The target was ribosomal silencing factor RsfS from Candidatus Midichloria mitochondrii.

Target sequence: MKDIEYIKDVILNSLDQDQAEDIKVCDLTNKMDFARYLVIASGRSNRHVASLIENLMERLKNINILSTASGLEEANWVLLDAGDIVVNAFIPEYRALYKLEELWG

Starting nanobody, numbered sequentially along the chain: QVQLVESGGGLVQAGDSLRLSCAASGRLFAFQDMAWFRQAPGKEREFVAAIKPFGGPTYYADSVRGRFTISKDNAKNTVNLRMNSLKSEDTAIYYCAAILAPQGPDIYSASDYEYWGQGTQVTVSS

Predicted starting complex, target first:
């Protein structure tokens, strides 16, 4: 069994290794109950955003963490549900549009 | 997966008000773009209203603007459509629709939505 801080580190290392930009982590403790952490990152292009999440899904699978992605086809915004951690990757203009970190910052 | 169940339809008279609800399953309700569409007999399904994730902006078809209000209730995981000043042309099956991680603010075509309810009938008699 993996603890949540280890899973968070795997996620952050995956995003960093694949050169995601402006990685932010929001701790949702005592704010929301859908997840413990919200992770937000930018990719340089739609293809980069898709590959960030696809590679992350594979790395999570290697440590027995199942995840489900939404938005991979167009990849202006891809949401990855990893259970206790929800990851959002955006091209920068869509990140500015939705401003997720301002909601739970 | 997201499951959507509409309720609140019925038979009313022109000028009346009616409130539709759509119960959405799923832990990530806050991330859903939610919309109402409607389909009259013999016509194509048409956009009615949408509300963007996180209680964001609302959008309306011109035919309902000023009369209909879409809202989200995060405590109950529902999206509501309050319909005022109903007209006979509002008669249709009303469908709730959703998508996670919408790919832009300009999604208002039925093909942009992934999850659909079975619909609730609204009939407005004159």
């Amino acid at each position: 069994m993996k603890d949540i801080e280890y899973i968070k580190d795997v996620i952050l290392n995956s995003l960093d290794q694949d050169q995601a930009e402006d990685i932010k982590v929001c701790d949702l403790t005592n704010k929301m109950d859908f997840a413990r952490y919200l992770v937000i990152a930018s990719g340089r292009s739609n293809r980069h955003v898709a590959s960030l999440i696809e590679n992350l899904m594979e790395r999570l699978k290697n440590i027995n963490i199942l995840s489900t992605a939404s938005g991979l086809e167009e990849a202006n915004w891809v949401l990855l549900d990893a259970g206790d951690i929800v990851v959002n990757a955006f091209i920068p203009e869509y990140r500015a549009l939705y401003k997720l970190e301002e909601l739970w910052g | 997966q997201v499951q959507l169940v509409e309720s609140g339809g019925g038979l009313v008279q022109a000028g009346d008000s009616l409130r539709l609800s759509c119960a959405a399953s799923g832990r990530l309700f806050a991330f859903q773009d939610m919309a109402w569409f409607r389909q009259a007999p013999g016509k194509e399904r048409e956009f009615v209203a949408a509300i963007k994730p996180f209680g964001g902006p609302t959008y309306y078809a011109d035919s309902v603007r000023g009369r209909f209000t879409i809202s989200k209730d995060n405590a109950k995981n529902t999206v509501n459509l309050r319909m005022n000043s109903l007209k006979s042309e509002d008669t249709a099956i009303y469908y709730c629709a959703a998508i996670l991680a919408p790919q832009g603010p300009d999604i208002y075509s039925a093909s942009d939505y992934e999850y659909w309810g079975q619909g609730t009938q609204v009939t407005v008699s004159s």

All structures and binding outcomes described here were computational predictions, and none was measured.

In round 1, following P102V in CDR3, the complex was predicted to be more stable. The binder's Pro102 had contacted only target Trp77, whereas valine also reached Ser70, Val78 and Leu79 on the target's strands. Elsewhere, binder Ala30 gained contact with target Trp104 and binder Phe54 with Trp77, while binder Leu28 and Phe31 lost some hydrophobic contacts. The short, branched valine probably covered this largely nonpolar surface more fully than the proline ring had. The variant became the parent sequence.

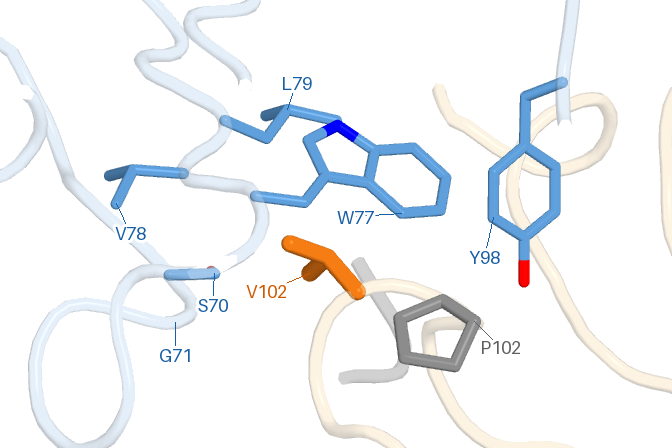
P102V is shown near target Ser70, Trp77, Val78 and Leu79, with the old side chain in gray, the new one in orange and target residues in blue. These views use one predicted model apiece and draw its polar contacts as dashes; the text goes by what most predictions agree on, which may be fewer bonds.

Round 2 combined R27I in CDR1 with V102I in CDR3, and the pair was predicted to be strongly affinity-reducing. In the parent, binder Arg27 formed a salt bridge with target Asp81 and hydrogen bonds to the backbone of Phe34 and Gly83. The double mutant could not be placed reliably on the target, so its contacts were unknown. An isoleucine side chain could supply none of arginine's polar interactions, and the extra carbon at position 102 may have crowded the site, but the two effects could not be separated. Neither mutation was kept.

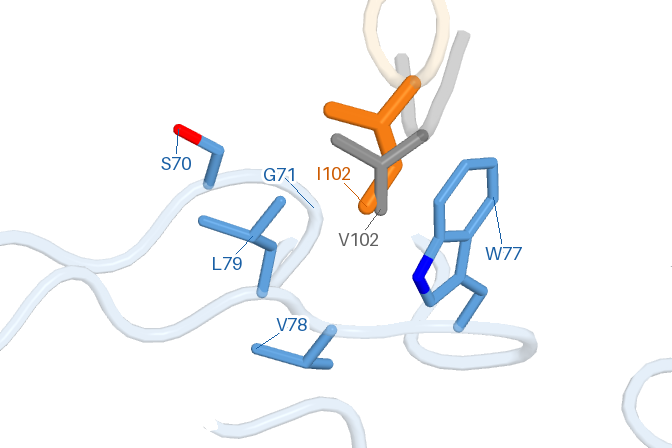
Position 102 is shown for V102I, with target Ser70, Gly71, Trp77, Val78 and Leu79.

With L28R installed in CDR1 in round 3, the nanobody was expected to be a far inferior binder. Its Leu28 had rested against target Asp81, and arginine did the same without forming a salt bridge. The contacts therefore did not explain the loss, although the result suggested that placing a positive charge near this aspartate was not enough to favor binding. The parent sequence was retained.

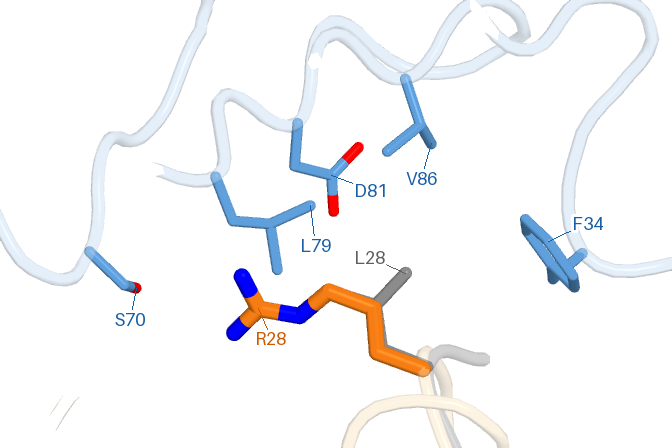
L28R is shown with target Phe34, Leu79, Asp81 and Val86.

Round 4 paired A30L in CDR1 with A101P in CDR3, and the result was much poorer predicted binding. Both new residues kept their predecessors' partners, target Phe34 and Trp104 for position 30 and Trp77 for position 101. Around them, binder Val102 exchanged target Leu79 for Gly71, and binder Pro53 replaced Phe54 against Trp77. The bulkier leucine or the more constrained proline may have shifted the loops, but these modest changes did not clearly account for so large a loss. Both mutations were discarded.

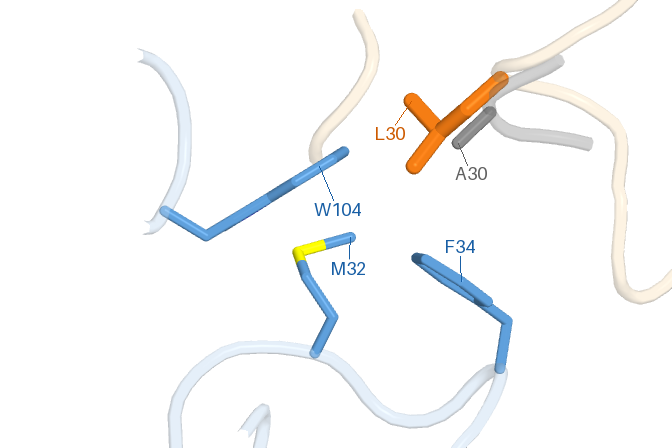
A30L is shown with target Met32, Phe34 and Trp104.

In round 5, following F54A in CDR2, the modelled complex was more stable. Binder Phe54 had contacted target Trp77 and the helical residues Leu100, Leu103 and Trp104, while alanine kept only the leucines. However, binder Phe31 gained target Val86 and Leu100, and binder Pro53 gained Trp77. Removing the large ring plausibly let neighboring residues settle closer to the target, so that a smaller side chain gave a better overall fit. F54A joined P102V in the parent sequence.

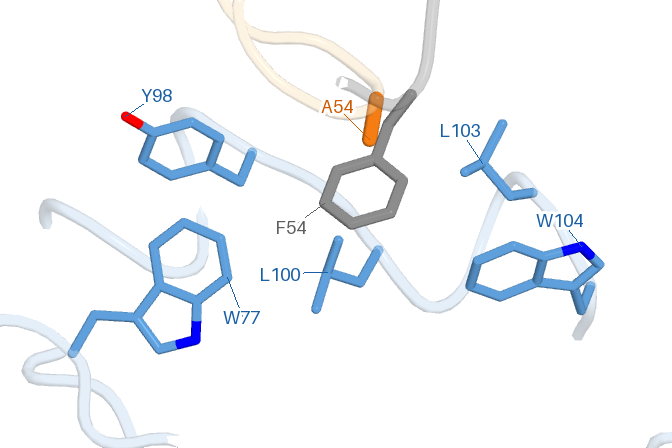
F54A is shown with target Trp77, Tyr98, Leu100, Leu103 and Trp104.

Round 6 tested F31M in CDR1, which was computed to be strongly affinity-reducing. Binder Phe31 had lain against a hydrophobic patch formed by target Phe34, Leu79, Val86 and Leu100. Methionine retained Phe34 and Leu79 but lost the others, and binder Ala54 also lost target Leu100. New contacts from binder Leu28 and Val102 did not compensate. The patch appeared to need the broad, rigid face of an aromatic ring, which a flexible chain could not provide despite being nonpolar. The parent was unchanged.

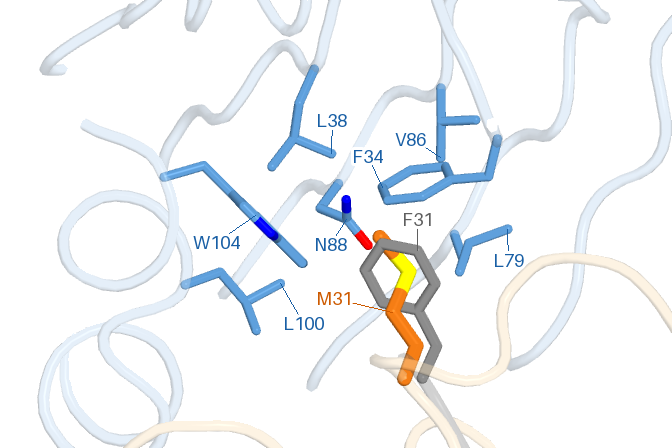
F31M is shown with target Phe34, Leu38, Leu79, Val86 and Leu100.

With F31G installed in round 7, the nanobody was predicted to be a far weaker binder. No dependable binding arrangement emerged for this variant. Glycine removed the entire side chain that had bridged target Phe34, Leu79, Val86 and Leu100, probably leaving the patch uncovered and CDR1 more flexible. Phenylalanine was kept.

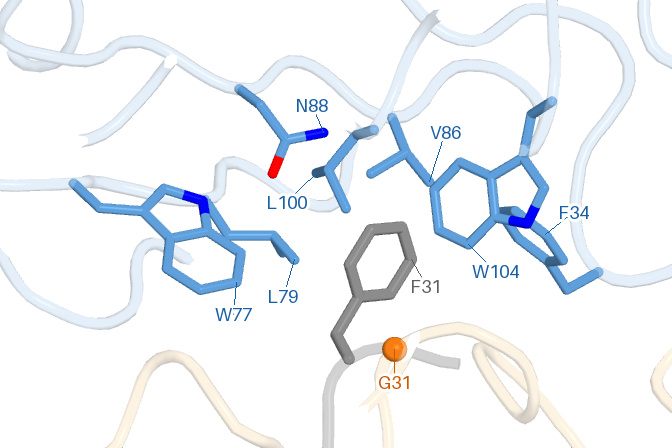
F31G is shown with target Phe34, Trp77, Leu79, Val86 and Leu100.

Round 8 introduced V102Y in CDR3 and gave poorer predicted binding. Binder Val102 had contacted target Ser70, Gly71, Trp77 and Leu79, whereas Tyr102 made only a hydrogen bond from its backbone to target Tyr98. Binder Gly55 lost its own backbone hydrogen bond with Tyr98, and Ala54 lost target Leu100, although Leu28 and Phe31 gained contacts. Tyrosine was probably too large for the space that valine occupied, and the resulting shift seemed to extend to CDR2. The mutation was not adopted.

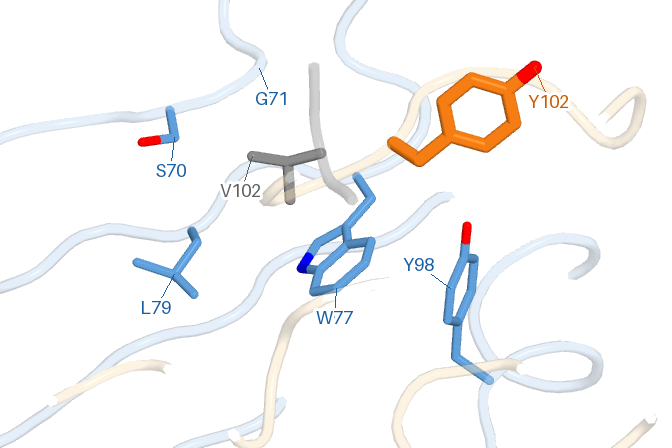
V102Y is shown with target Ser70, Gly71, Trp77, Leu79 and Tyr98.

In round 9, following A30V in CDR1 and G104N in CDR3, the complex was computed to be more stable. Binder Ala30 had contacted target Trp104, and valine reached both Trp104 and Phe34. Binder Gly104 had made no persistent contact, whereas asparagine lay against the target loop residue Glu74 and hydrogen-bonded to it. A slightly larger nonpolar group suited the aromatic residues, and an amide donor suited the glutamate, but neither mutation was tested alone to establish its share. Both were carried into the parent sequence.

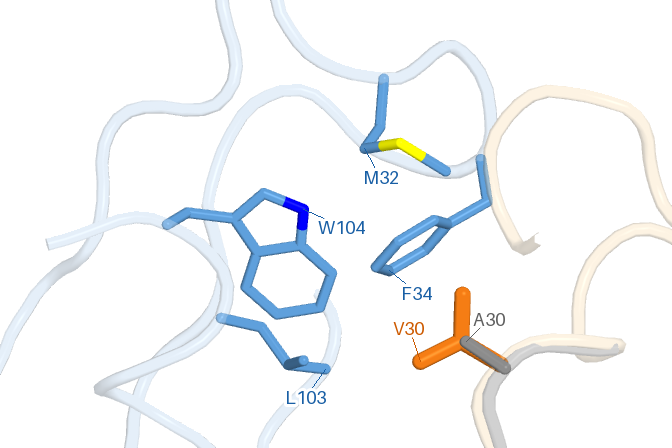
A30V is shown with target Met32, Phe34, Leu103 and Trp104.

Round 10 combined G56V in CDR2 with L100N in CDR3, a pair predicted to be strongly affinity-reducing. Binder Gly56 had grazed target Leu97 and Tyr98, and valine made no lasting contact. Binder position 100 stayed in marginal contact with target Ser70. The main losses were in CDR2, where Pro53 left target Trp77, Ala54 left target Leu100 and Gly55 no longer bonded to Tyr98, despite some gains in CDR1. Valine may have disfavored a loop conformation open to glycine, though a contribution from L100N could not be excluded. Neither was retained.

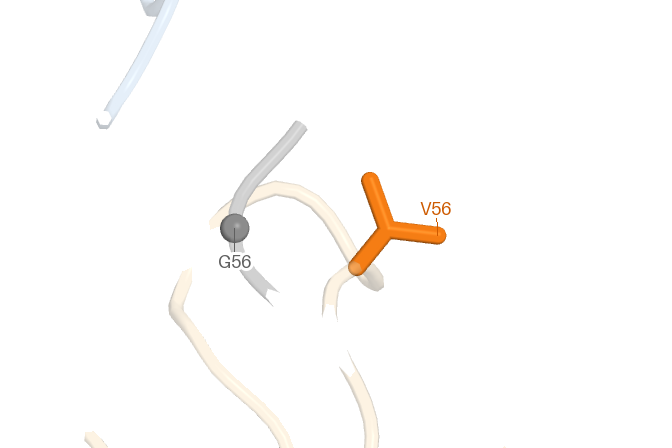
G56V is shown with the previous binder superimposed on the new pose, and no target residue is near enough to be drawn.

With V102P installed in round 11, restoring the original CDR3 residue, the nanobody was expected to be an inferior binder. Proline kept target Trp77 but gave up Ser70, Gly71 and Leu79. Binder Lys52 and Gly55 lost their interactions with target Tyr98, and Ala54 lost target Leu100, while binder Leu28, Phe31 and Leu100 gained contacts. The reversal agreed with round 1 and suggested that valine remained the better fit after the intervening mutations. Val102 stayed in the parent.

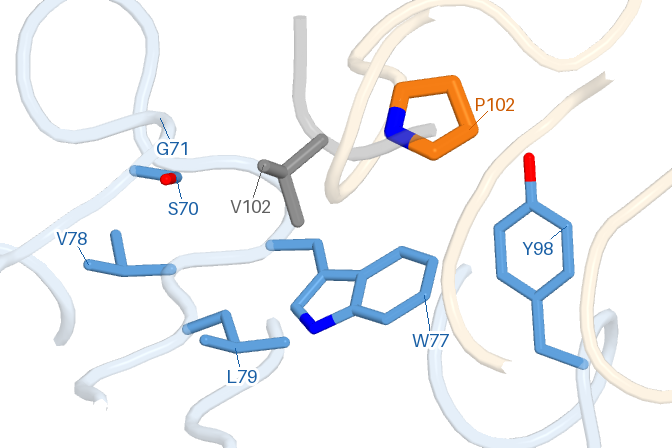
V102P is shown with target Ser70, Gly71, Trp77 and Leu79.

Round 12 tested G55D in CDR2, and predicted binding was poorer. The backbone of binder Gly55 had hydrogen-bonded to that of target Tyr98. Aspartate lost this bond and only brushed target Leu103, while the adjacent binder Ala54 lost target Leu100. Adding a side chain probably hindered the close backbone approach, and a carboxylate was a poor match for the nearby leucines. The parent sequence was kept.

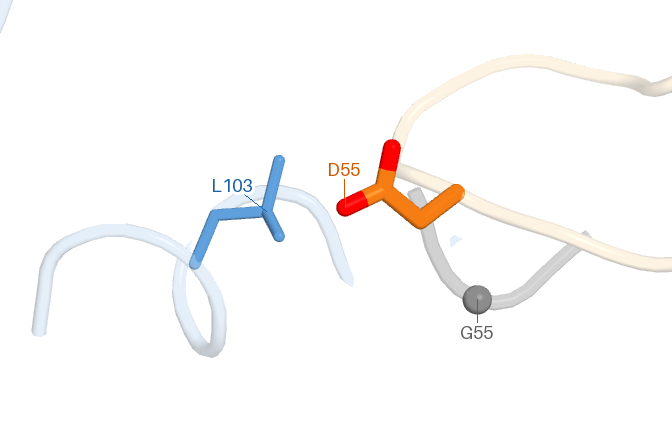
G55D is shown near target Leu103, with the previous binder superimposed on the new pose.

In round 13, following R27S and V30I in CDR1, the modelled complex was less stable. Binder Ser27 made only slight contact with target Asp81, losing arginine's salt bridge, its contact with Phe34 and its hydrogen bonds to the backbone of Phe34 and Gly83. Binder Ile30 kept valine's contacts with target Phe34 and Trp104, and Phe31 gained Asn88. The contacts pointed to the short, uncharged serine as the likelier cause, but the paired mutations left this unproven. Both were dropped.

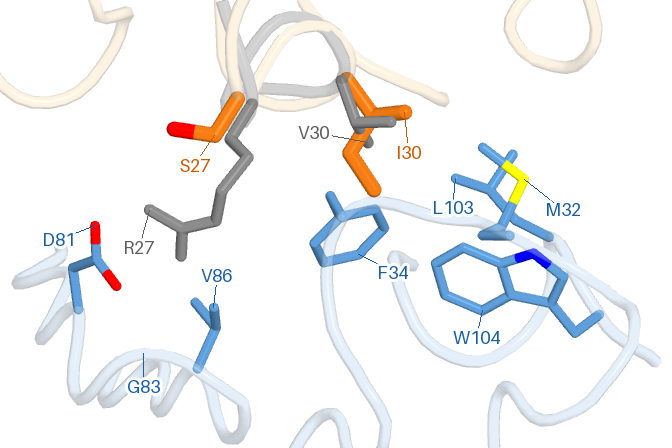
V30I and R27S are shown with target Phe34, Asp81, Gly83 and Trp104.

Round 14 introduced F31E in CDR1, which was computed to be strongly affinity-reducing. In the parent, binder Phe31 contacted target Phe34, Leu38, Leu79, Val86 and Leu100, whereas the position of the mutant on the target was uncertain. Burying a carboxylate among these nonpolar residues would have meant shedding its water without an obvious compensating partner. Together with the methionine and glycine results, this supported a need for a large hydrophobic ring. The parent was retained.

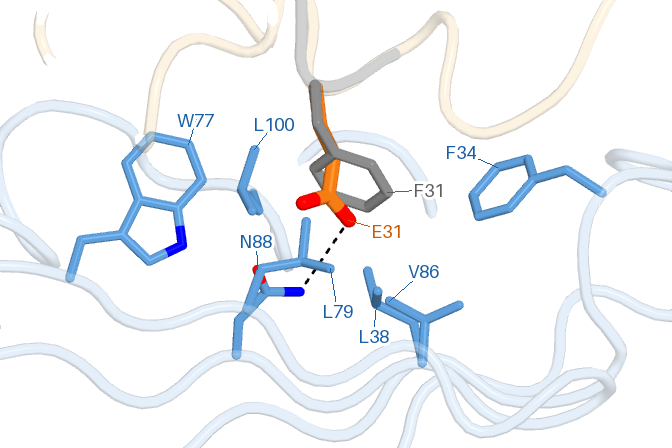
F31E is shown with target Phe34, Leu38, Leu79, Val86 and Leu100.

With R27Q installed in CDR1 in round 15, the nanobody was predicted to be a weaker binder. Glutamine made no sustained contact where binder Arg27 had engaged target Phe34, Asp81 and Gly83. Although able to donate hydrogen bonds, it was shorter and uncharged. This single mutation isolated the position and suggested that arginine's reach and charge mattered, consistent with the isoleucine and serine variants. Arg27 was kept.

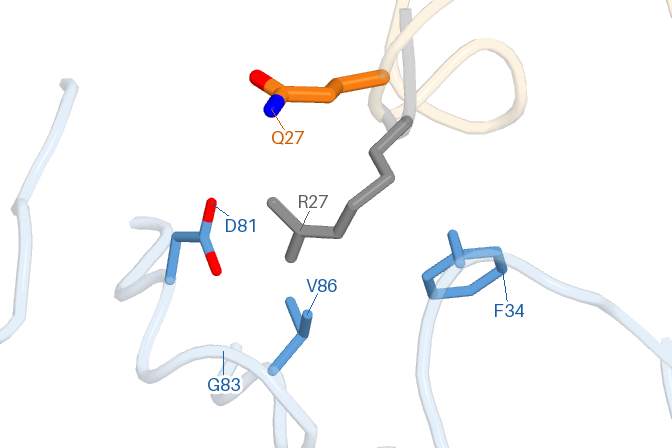
R27Q is shown with target Phe34, Asp81, Gly83 and Val86.

Round 16 tested G56P in CDR2 and gave much poorer predicted binding. Proline lost glycine's light contact with target Leu97 and Tyr98. As in round 10, binder Pro53 separated from target Trp77, Ala54 from target Leu100 and Gly55 from the Tyr98 backbone. Seeing the same losses with a single mutation suggested that Gly56 permitted the loop shape that positioned its neighbors, even though it contributed little contact itself. The mutation was discarded.

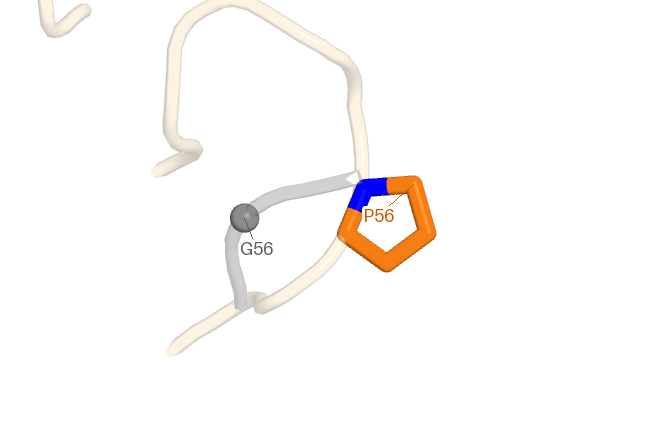
G56P is shown with the previous binder superimposed on the new pose, and no target residue lies within drawing range.

The best design overall was the parent sequence established in round 9, carrying A30V, F54A, P102V and G104N. It was predicted to bind far better than the starting nanobody, and its interface was modelled with confidence.

Final sequence: QVQLVESGGGLVQAGDSLRLSCAASGRLFVFQDMAWFRQAPGKEREFVAAIKPAGGPTYYADSVRGRFTISKDNAKNTVNLRMNSLKSEDTAIYYCAAILAVQNPDIYSASDYEYWGQGTQVTVSS

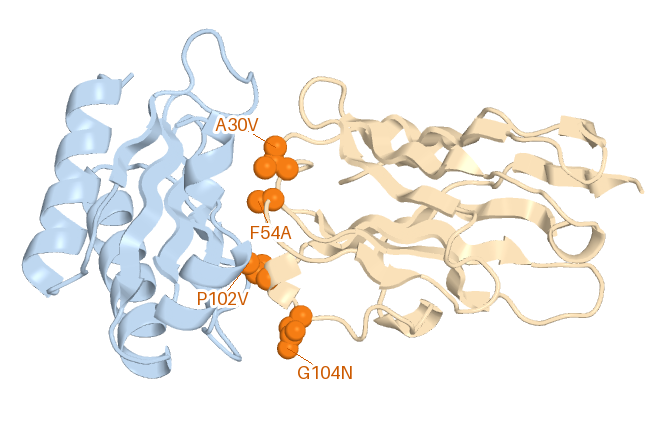
The whole final complex is shown with the target in pale blue, the binder in pale orange and the side chains that differ from the start as orange spheres.

Overall, the predictions favored a binder that covered the hydrophobic surface of RsfS with closely fitted side chains and added polar interactions to its acidic residues. In CDR1, they favored phenylalanine at position 31 against target Phe34, Leu38, Leu79, Val86 and Leu100, and arginine at position 27 to engage Asp81 and the nearby backbone. In CDR2, they favored a small residue at position 54 beside the target's helical leucines, with glycines at 55 and 56 apparently preserving the backbone bond to Tyr98. In CDR3, they favored compact, branched valine at position 102 against target Ser70, Gly71, Trp77 and Leu79. Binder Val30 against target Phe34 and Trp104, and binder Asn104 against target Glu74, were supported only as a pair.

The predictions argued against replacing binder Arg27, Phe31 or either of those CDR2 glycines, against arginine at position 28, and against proline at 102. They also disfavored large aromatic residues at 54 and 102, where extra bulk appeared to cost contacts elsewhere in the interface.